# Side-chain swaps in an antibody Fv against an anti-sigma factor antagonist

The target is a bacterial anti-sigma factor antagonist: MSLSIHIDPLEDHWVLKLDGGLDYSECASFRMTVDRVLRDAPPSTIIDLTGVDYLDSSGLGLLLSLSKEYGATGGRLVLVTNEVVDNILELTRLSSIFSTAPGVEEARQMLADTARL

Starting Fv, with heavy (HC) and light (LC) chains each numbered sequentially: VH: QVQLVQSGAEVKKPGASVKVSCRASGYTSTNAVISWVRQAPGQGLEWMGWINLNNGDTDYSQKLQGRVTMTTDTSTNTVYMELRTLQSDDTAVYYCARGKAGIGGKSPRFGMSVWGQGTTVTVSS VL: DVVMTQSPLSLPVTLGQPASISCRSSQSLERIFGINYLNWFQQGPGQSPRRLIYKASYRSSGVPDRFSGSGSGTDFTLKISRVEAEDVGVYYCMQNLESPYTFGGGTKVEIK

The two are predicted to dock like this:
């Protein structure tokens, strides 16, 4: 499986667009890459998974770890999902663990609404 | 709509110290970094260092290492920059500037999106 | 230290005309994913600096779209598509890739 990552490093939030598969073979490389980049990230990040066609337990574990890191600093992580990712989150009983949205603009609105609270 | 308000102008003699304050008003968050930048009369901008409000970490310009200290008072949302052993070439306008802190707390890369009004420090005998 | 070199040092412009300012760094400011750690600031007469551009090409909130940044690696450009009277002042580039953060020498924009 191959994975490509595109980053839109906006001042108030970053958008990480993933395309391909997030599996065991990609997770170590992805984690190292993301750790270097996210040192500069603001407290809010959107991970756009709409281009992800494969996600296994290693990929899920990575997403959980990132969500935990954001929560520990008072930050926010929102996943933009597709049908494949939504089904995997339901099957693994993780759909309530993540903040999810059907699109990037909806994810931005969620971040804005929480900032007001 | 964060605003940074700095303390007033100072006149000092060589060898003295100055402590400039920078207070955030309107909206407060410790998820921020405050940089200090100075500008001598008719000159460009010189970065002095930053302080991370989340954890108190600092990074000072090597040429000022040993003479500068940056501290915070979270009860008043104020950052202080103290410059010791002043010389005439320390005469400048001193600015504070705010950026957002990164995730993970180790980043050396911070922005300067909001600036204070500046504090004039004059060092003369 | 990363040396930042701006040109021109002085830029007389006519209202309504475009302006272009160049900034060159002594080493690449580009890191993974094509992110360039280059900023542009504007300082009007008697005023504090104001950030215009971050990460080479991203406009700060409230900055008019007549300002644009471009470039990568060691070569960067700030453009003003139509100069207005309020645009007079000194423009600085700055790298925030590594400590110490360093500024260019400035470009003074004046209406001729």
């Amino acid at each position: 499986m191959s994975l490509s990552i595109h980053i839109d490093p906006l001042e108030d939030h970053w958008v990480l667009k993933l395309d391909g598969g997030l599996d065991y073979s990609e997770c170590a490389s992805f984690r190292m890459t993301v750790d270097r980049v996210l040192r500069d990230a603001p407290p809010s990040t959107i991970i756009d998974l709409t281009g992800v066609d494969y996600l296994d337990s290693s990929g899920l574990g990575l997403l959980l770890s990132l969500s935990k890191e954001y929560g520990a600093t008072g930050g926010r992580l929102v996943l933009v999902t597709n049908e494949v990712v939504d089904n995997i989150l339901e099957l693994t009983r993780l759909s309530s663990i993540f903040s999810t949205a059907p699109g990037v603009e909806e994810a931005r609105q969620m971040l804005a609404d929480t900032a007001r609270l | 709509q964060v605003q940074l308000v700095q303390s007033g102008a100072e006149v000092k003699k060589p060898g003295a110290s100055v402590k400039v304050s920078c207070r955030a008003s309107g909206y407060t968050s410790t998820n921020a970094v405050i940089s200090w930048v100075r500008q001598a009369p008719g000159q460009g901008l010189e970065w002095m260092g930053w302080i991370n409000l989340n954890n108190g970490d600092t990074d000072y310009s090597q040429k000022l290492q040993g003479r500068v200290t940056m501290t915070t008072d979270t009860s008043t949302n104020t950052v202080y920059m103290e410059l010791r052993t002043l010389q005439s070439d320390d005469t400048a306008v001193y600015y504070c500037a705010r950026g957002k802190a990164g995730i993970g707390g180790k980043s050396p890369r911070f922005g300067m999106s909001v600036w204070g009004q500046g504090t004039t420090v004059t060092v003369s005998s | 230290d990363v040396v930042m070199t701006q040109s021109p040092l002085s830029l007389p412009v006519t209202l309504g005309q475009p302006a272009s300012i160049s900034c060159r760094s002594s080493q690449s400011l580009e890191r993974i994913f094509g992110i360039n750690y280059l900023n542009w600031f504007q300082q009007g007469p008697g005023q504090s600096p104001r950030r215009l551009i971050y990460k080479a090409s991203y406009r700060s909130s409230g900055v008019p779209d007549r300002f644009s940044g471009s470039g990568s690696g060691t070569d960067f450009t700030l453009k003003i598509s139509r100069v207005e009277a309020e645009d007079v002042g000194v423009y600085y580039c700055m790298q925030n890739l590594e400590s110490p953060y360093t500024f260019g020498g400035g470009t003074k924009v004046e209406i001729k």

All structures and effects on binding here are computed, not measured, and reflect how a prediction model judges the interface.

## Trial 1: LC Y58L

The call for LC Y58L is that predicted binding drops sharply. In the parent, the best design so far, this CDR-L2 tyrosine lies against a target strand, covering Pro9 and Leu10 and hydrogen bonding to Asp8. Leucine has neither the flat ring nor the hydroxyl. The variant cannot be placed reliably, so we cannot tell which loss matters more. Tyr58 stays.

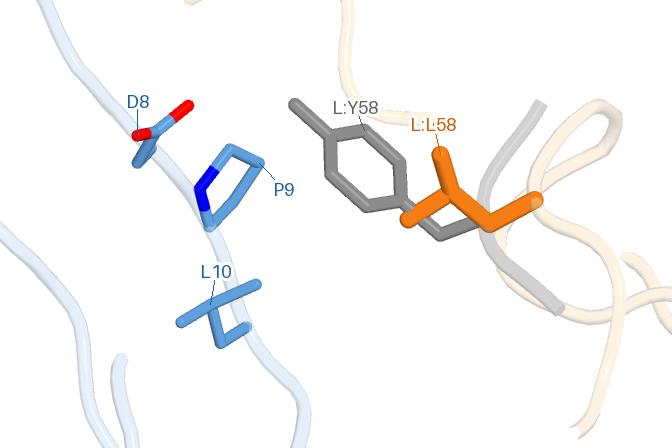
LC Y58L beside target Asp8, Pro9 and Leu10, with the old side chain gray, the new one orange and target residues blue. These views use one predicted model apiece and draw its polar contacts as dashes; the text goes by what most predictions agree on, which may be fewer bonds.

## Trial 2: HC A101T

In the HC A101T variant, the predicted hold on the target is essentially unchanged. Ala101, in CDR-H3, only grazes target Ala41 and Pro43. Threonine brushes Pro42 as well, but its extra methyl and hydroxyl find no real partner. The parent keeps alanine.

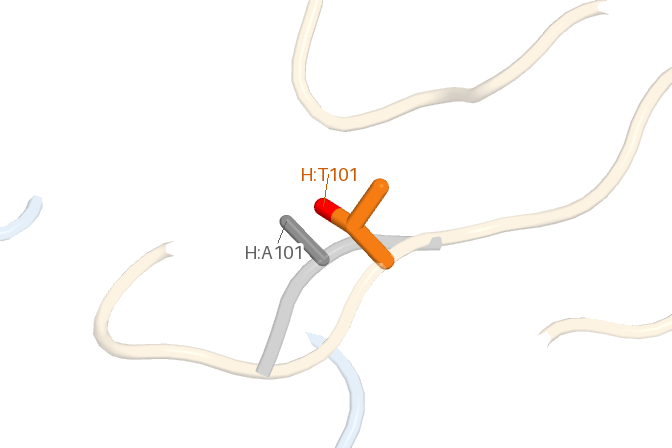
HC A101T, with no target residue near enough to be drawn.

## Trial 3: HC G102L

With HC G102L in place, the Fv is expected to bind much better. Gly102 of CDR-H3 merely skims target Arg39, Asp40 and Ala41, where a helix runs into a loop. Leucine settles against Asp40 and Ala41. Nearby, HC Gly104 gains a backbone hydrogen bond with target Arg39 and HC Lys100 closes up against target Asp12, although LC Tyr37 loses its hydrogen bond to Asp40.

My reading is that leucine fills unused space and may steady a glycine-rich loop. This variant becomes the parent.

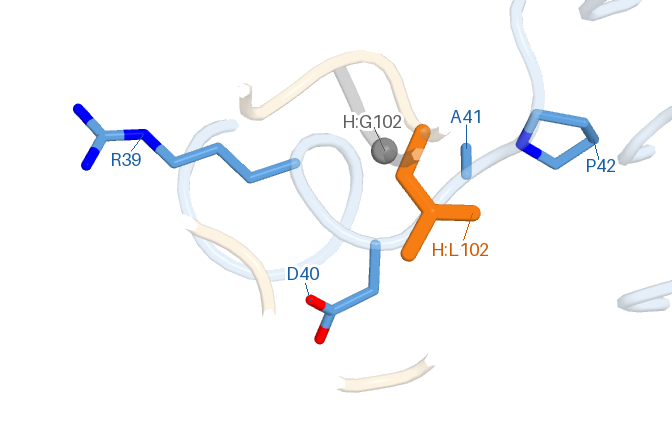
HC G102L with target Arg39, Asp40, Ala41 and Pro42.

## Trial 4: HC I103F

For HC I103F, the computed verdict is a large fall in binding. Ile103, next along CDR-H3, nestles among target Arg39, Pro42, Pro43, Glu69, Tyr70 and Thr73, with its backbone hydrogen bonded to that of Ala41. Phenylalanine keeps that bond and reaches Leu38, but gives up Arg39 and Glu69. The backbone bond from HC Gly104 to Arg39 also goes. The rigid ring probably suits this niche less well than a compact, branched side chain, and Ile103 is retained.

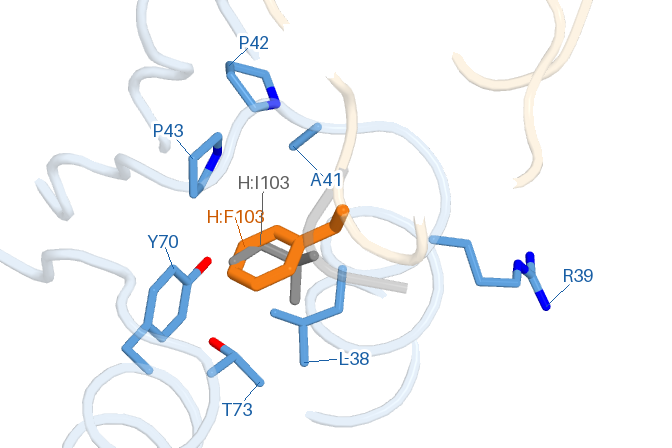
HC I103F among target Leu38, Arg39, Ala41, Pro42, Pro43, Tyr70 and Thr73.

## Trial 5: LC Y58L

In the LC Y58L variant, now built on the parent carrying HC Leu102, the modelled grip is weaker. This time there is a pose to inspect. Leucine still covers target Pro9 and Leu10, but the hydrogen bond to Asp8 is gone. That suggests hydrophobic contact does only part of tyrosine's job, though ring shape may count alongside the hydroxyl. The swap is dropped.

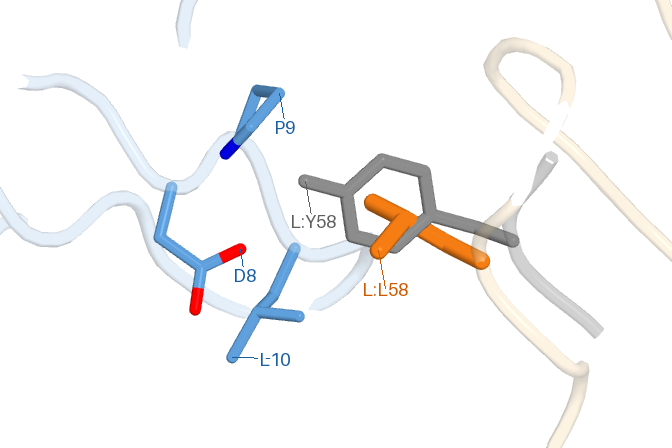
LC Y58L against target Asp8, Pro9 and Leu10.

## Trial 6: HC L102W

With HC L102W, the Fv is predicted to bind far worse. Leucine rests on target Asp40 and Ala41, whereas tryptophan moves over to Pro42 and Pro43, and the whole pose shifts. HC Ile103 loses both its backbone bond to Ala41 and its contact with Pro43, and HC Lys100 no longer lies against target Asp12.

New contacts, from HC Ser107 to target Asp40 and from LC Ile32 and Phe33 to target Arg36, do not compensate. The indole looks too large for the space, so Leu102 remains.

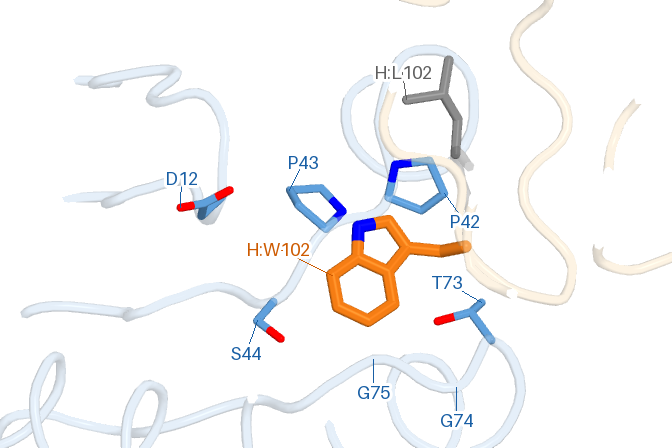
HC L102W, with the old binder laid onto the new pose, near target Asp12, Pro42, Pro43, Ser44, Thr73, Gly74 and Gly75.

## Trial 7: LC Y54E

The prediction for LC Y54E is that binding goes down. This framework tyrosine leans on target Leu10 and Glu11 and hydrogen bonds to the Glu11 backbone. Glutamate preserves those contacts but brings a negative charge close to Glu11. HC Lys100 trades its salt bridge with target Asp12 for contact with Glu11, including a backbone hydrogen bond, and LC Tyr58 moves against target Asp8. Repulsion from this acidic loop and the lost salt bridge are the likely costs. The parent keeps Tyr54.

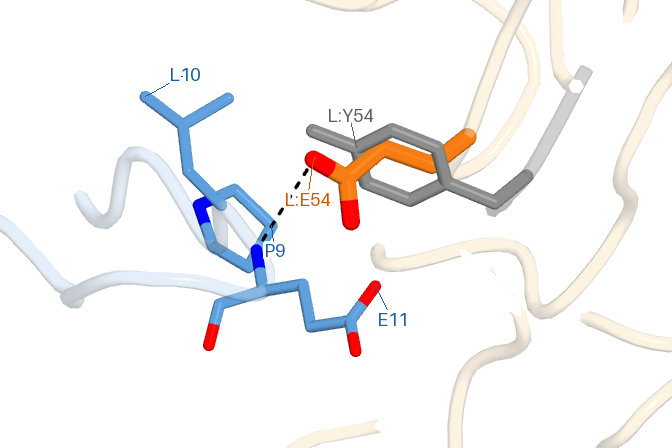
LC Y54E next to target Pro9, Leu10 and Glu11.

## Trial 8: HC K106R

In the HC K106R variant, the predicted hold is stronger. Neither lysine nor arginine makes a lasting target contact from this CDR-H3 position, and both are positively charged, so the contacts do not explain the gain. Arg106 joins Leu102 in the new parent.

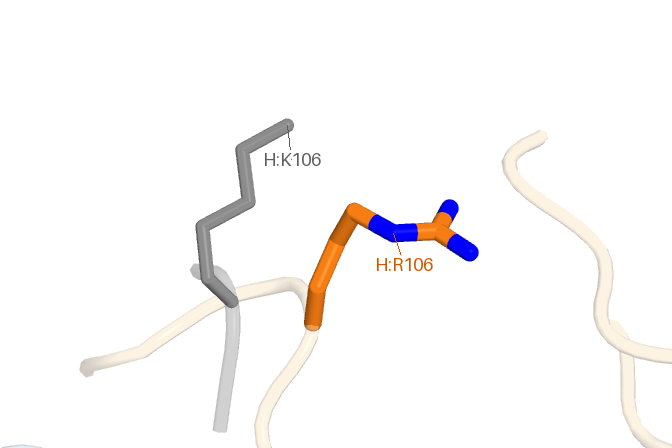
HC K106R, with no target residue within drawing range.

## Trial 9: HC I103F

With HC I103F on this new parent, the Fv is expected to bind much less well. Here isoleucine contacts target Ala41, Pro42, Pro43 and Tyr70. Phenylalanine keeps the backbone bond to Ala41 but leaves the prolines, lying against Leu38 and Tyr70, while HC Ser107 gains contact with target Asp40. The details differ from trial 4, yet both times the ring turns toward Leu38 at the expense of other contacts, which points to a shape mismatch. Ile103 stays.

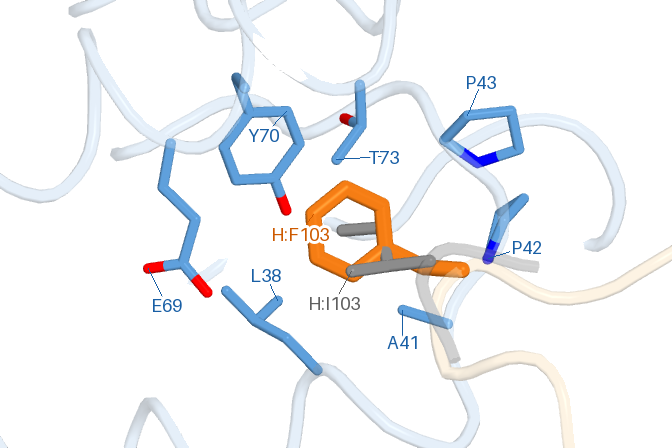
HC I103F with target Leu38, Ala41, Pro42, Pro43, Glu69, Tyr70 and Thr73.

## Trial 10: HC R109L

The call on HC R109L is a steep decline in predicted binding. Arg109, in CDR-H3, lies against target Asp40 and forms a salt bridge with it. Leucine is shorter and offers a carboxylate neither charge nor hydrogen bonds. No dependable pose emerges, so blaming the missing ion pair is an inference from the parent, which keeps its arginine.

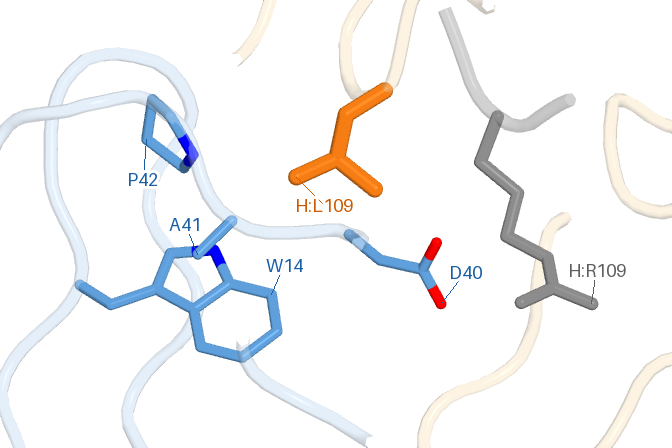
HC R109L, with the variant laid onto the parent's pose, near target Trp14, Asp40, Ala41 and Pro42.

## Trial 11: LC F33G

In the LC F33G variant, the computed hold on the target loosens. Phe33 of CDR-L1 spans a largely hydrophobic patch formed by target Ile5 and Ile7 on a strand and Thr33, Val34 and Val37 on a helix. Glycine manages only a glancing contact with Ile7. Uncovering that surface presumably explains the loss, and Phe33 is kept.

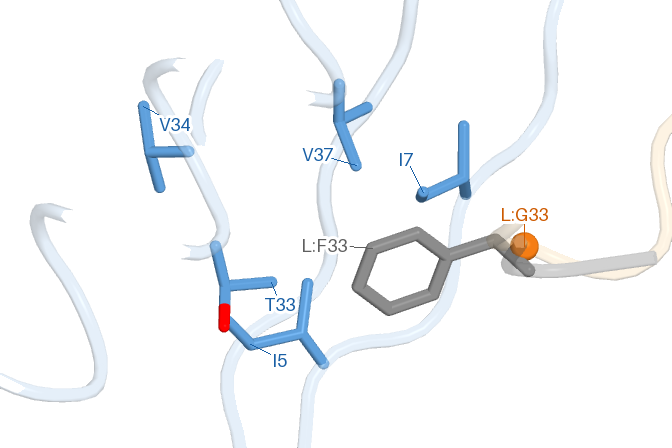
LC F33G over target Ile5, Ile7, Thr33, Val34 and Val37.

## Trial 12: LC I35V

With LC I35V in place, the Fv is predicted to bind far more weakly. Ile35, also in CDR-L1, touches target Pro9 and Trp14. Valine, one carbon shorter, reaches only Pro9. Across the interface, HC Ile103 loses side-chain packing with target Ala41 and HC Ser113 loses its hydrogen bond to target Glu11. The reach to Trp14 may therefore help seat the whole Fv. The parent is unchanged.

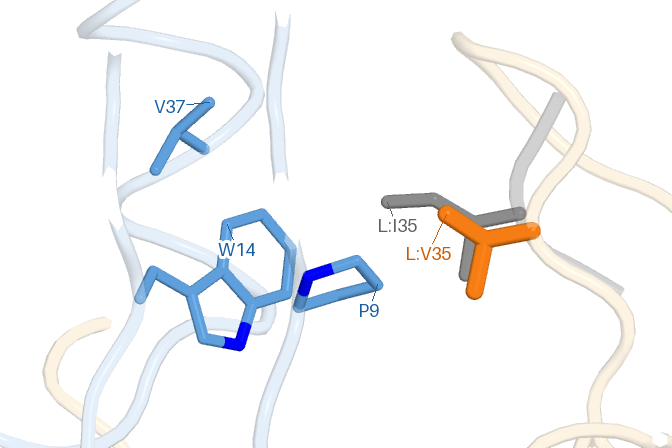
LC I35V beside target Pro9, Trp14 and Val37.

## Trial 13: LC Y58G

For LC Y58G, the modelled result is that binding falls heavily. Glycine removes both the ring covering target Pro9 and Leu10 and the hydroxyl that bonds to Asp8, and the complex cannot be modelled with confidence. Together with the leucine swaps, this suggests the site uses the whole tyrosine, which stays.

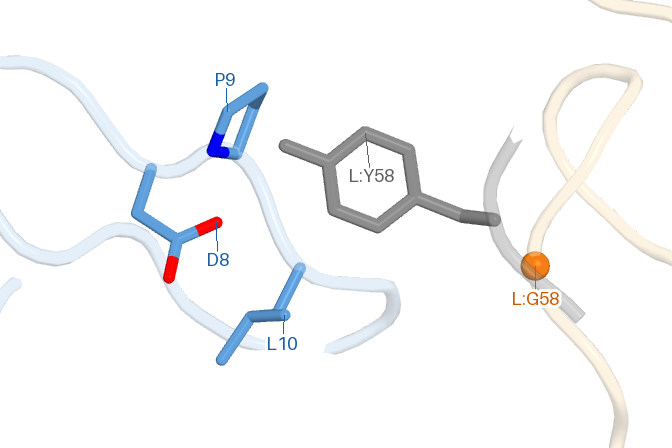
LC Y58G near target Asp8, Pro9 and Leu10.

## Trial 14: HC R109Q

In the HC R109Q variant, the predicted grip is much weaker. Glutamine can donate hydrogen bonds, but it is neutral and shorter than arginine, so it cannot reproduce the salt bridge to target Asp40. As with leucine, no trustworthy pose results. Polarity alone seems insufficient, with charge, reach or both being needed. Arg109 is retained.

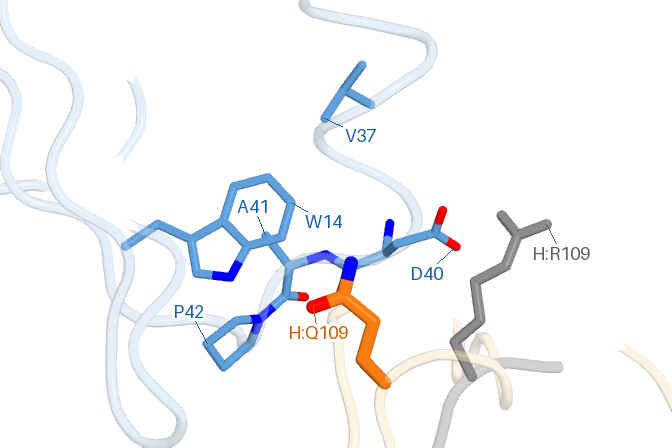
HC R109Q, with the variant laid onto the parent's pose, near target Trp14, Val37, Asp40, Ala41 and Pro42.

## The resulting design

The best design carries HC G102L and HC K106R. It is predicted to bind far better than the starting Fv, with a moderately confident interface.

Its sequence is: VH: QVQLVQSGAEVKKPGASVKVSCRASGYTSTNAVISWVRQAPGQGLEWMGWINLNNGDTDYSQKLQGRVTMTTDTSTNTVYMELRTLQSDDTAVYYCARGKALIGGRSPRFGMSVWGQGTTVTVSS VL: DVVMTQSPLSLPVTLGQPASISCRSSQSLERIFGINYLNWFQQGPGQSPRRLIYKASYRSSGVPDRFSGSGSGTDFTLKISRVEAEDVGVYYCMQNLESPYTFGGGTKVEIK

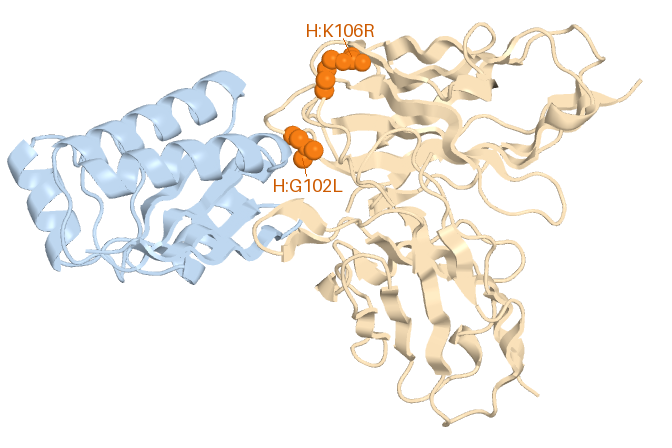
The final complex, with the target pale blue, the binder pale orange and side chains that differ from the start shown as orange spheres.

## What this target wants from a binder

The predictions favor positive or hydrogen-bonding partners for the target's acidic residues. HC Arg109 pairs with Asp40 and LC Tyr58 with Asp8, and neither tolerates the replacements tried. HC Lys100 and LC Arg51 form salt bridges with Asp12 and Glu11, though neither is swapped directly. LC 54, beside Glu11, does better as tyrosine than as glutamate.

They also favor closely fitted hydrophobic side chains: leucine at HC 102 against target Asp40 and Ala41, isoleucine at HC 103 between the target's Pro42, Pro43 and Tyr70, phenylalanine at LC 33 over the patch around Ile7 and Val37, and isoleucine at LC 35 reaching Trp14. Arginine is preferred to lysine at HC 106 for reasons unclear, while alanine and threonine serve about equally at HC 101.

On these predictions, avoid large aromatics at HC 102 and 103, trimming LC 33, 35 or 58, neutralizing HC 109, and adding negative charge beside target Glu11.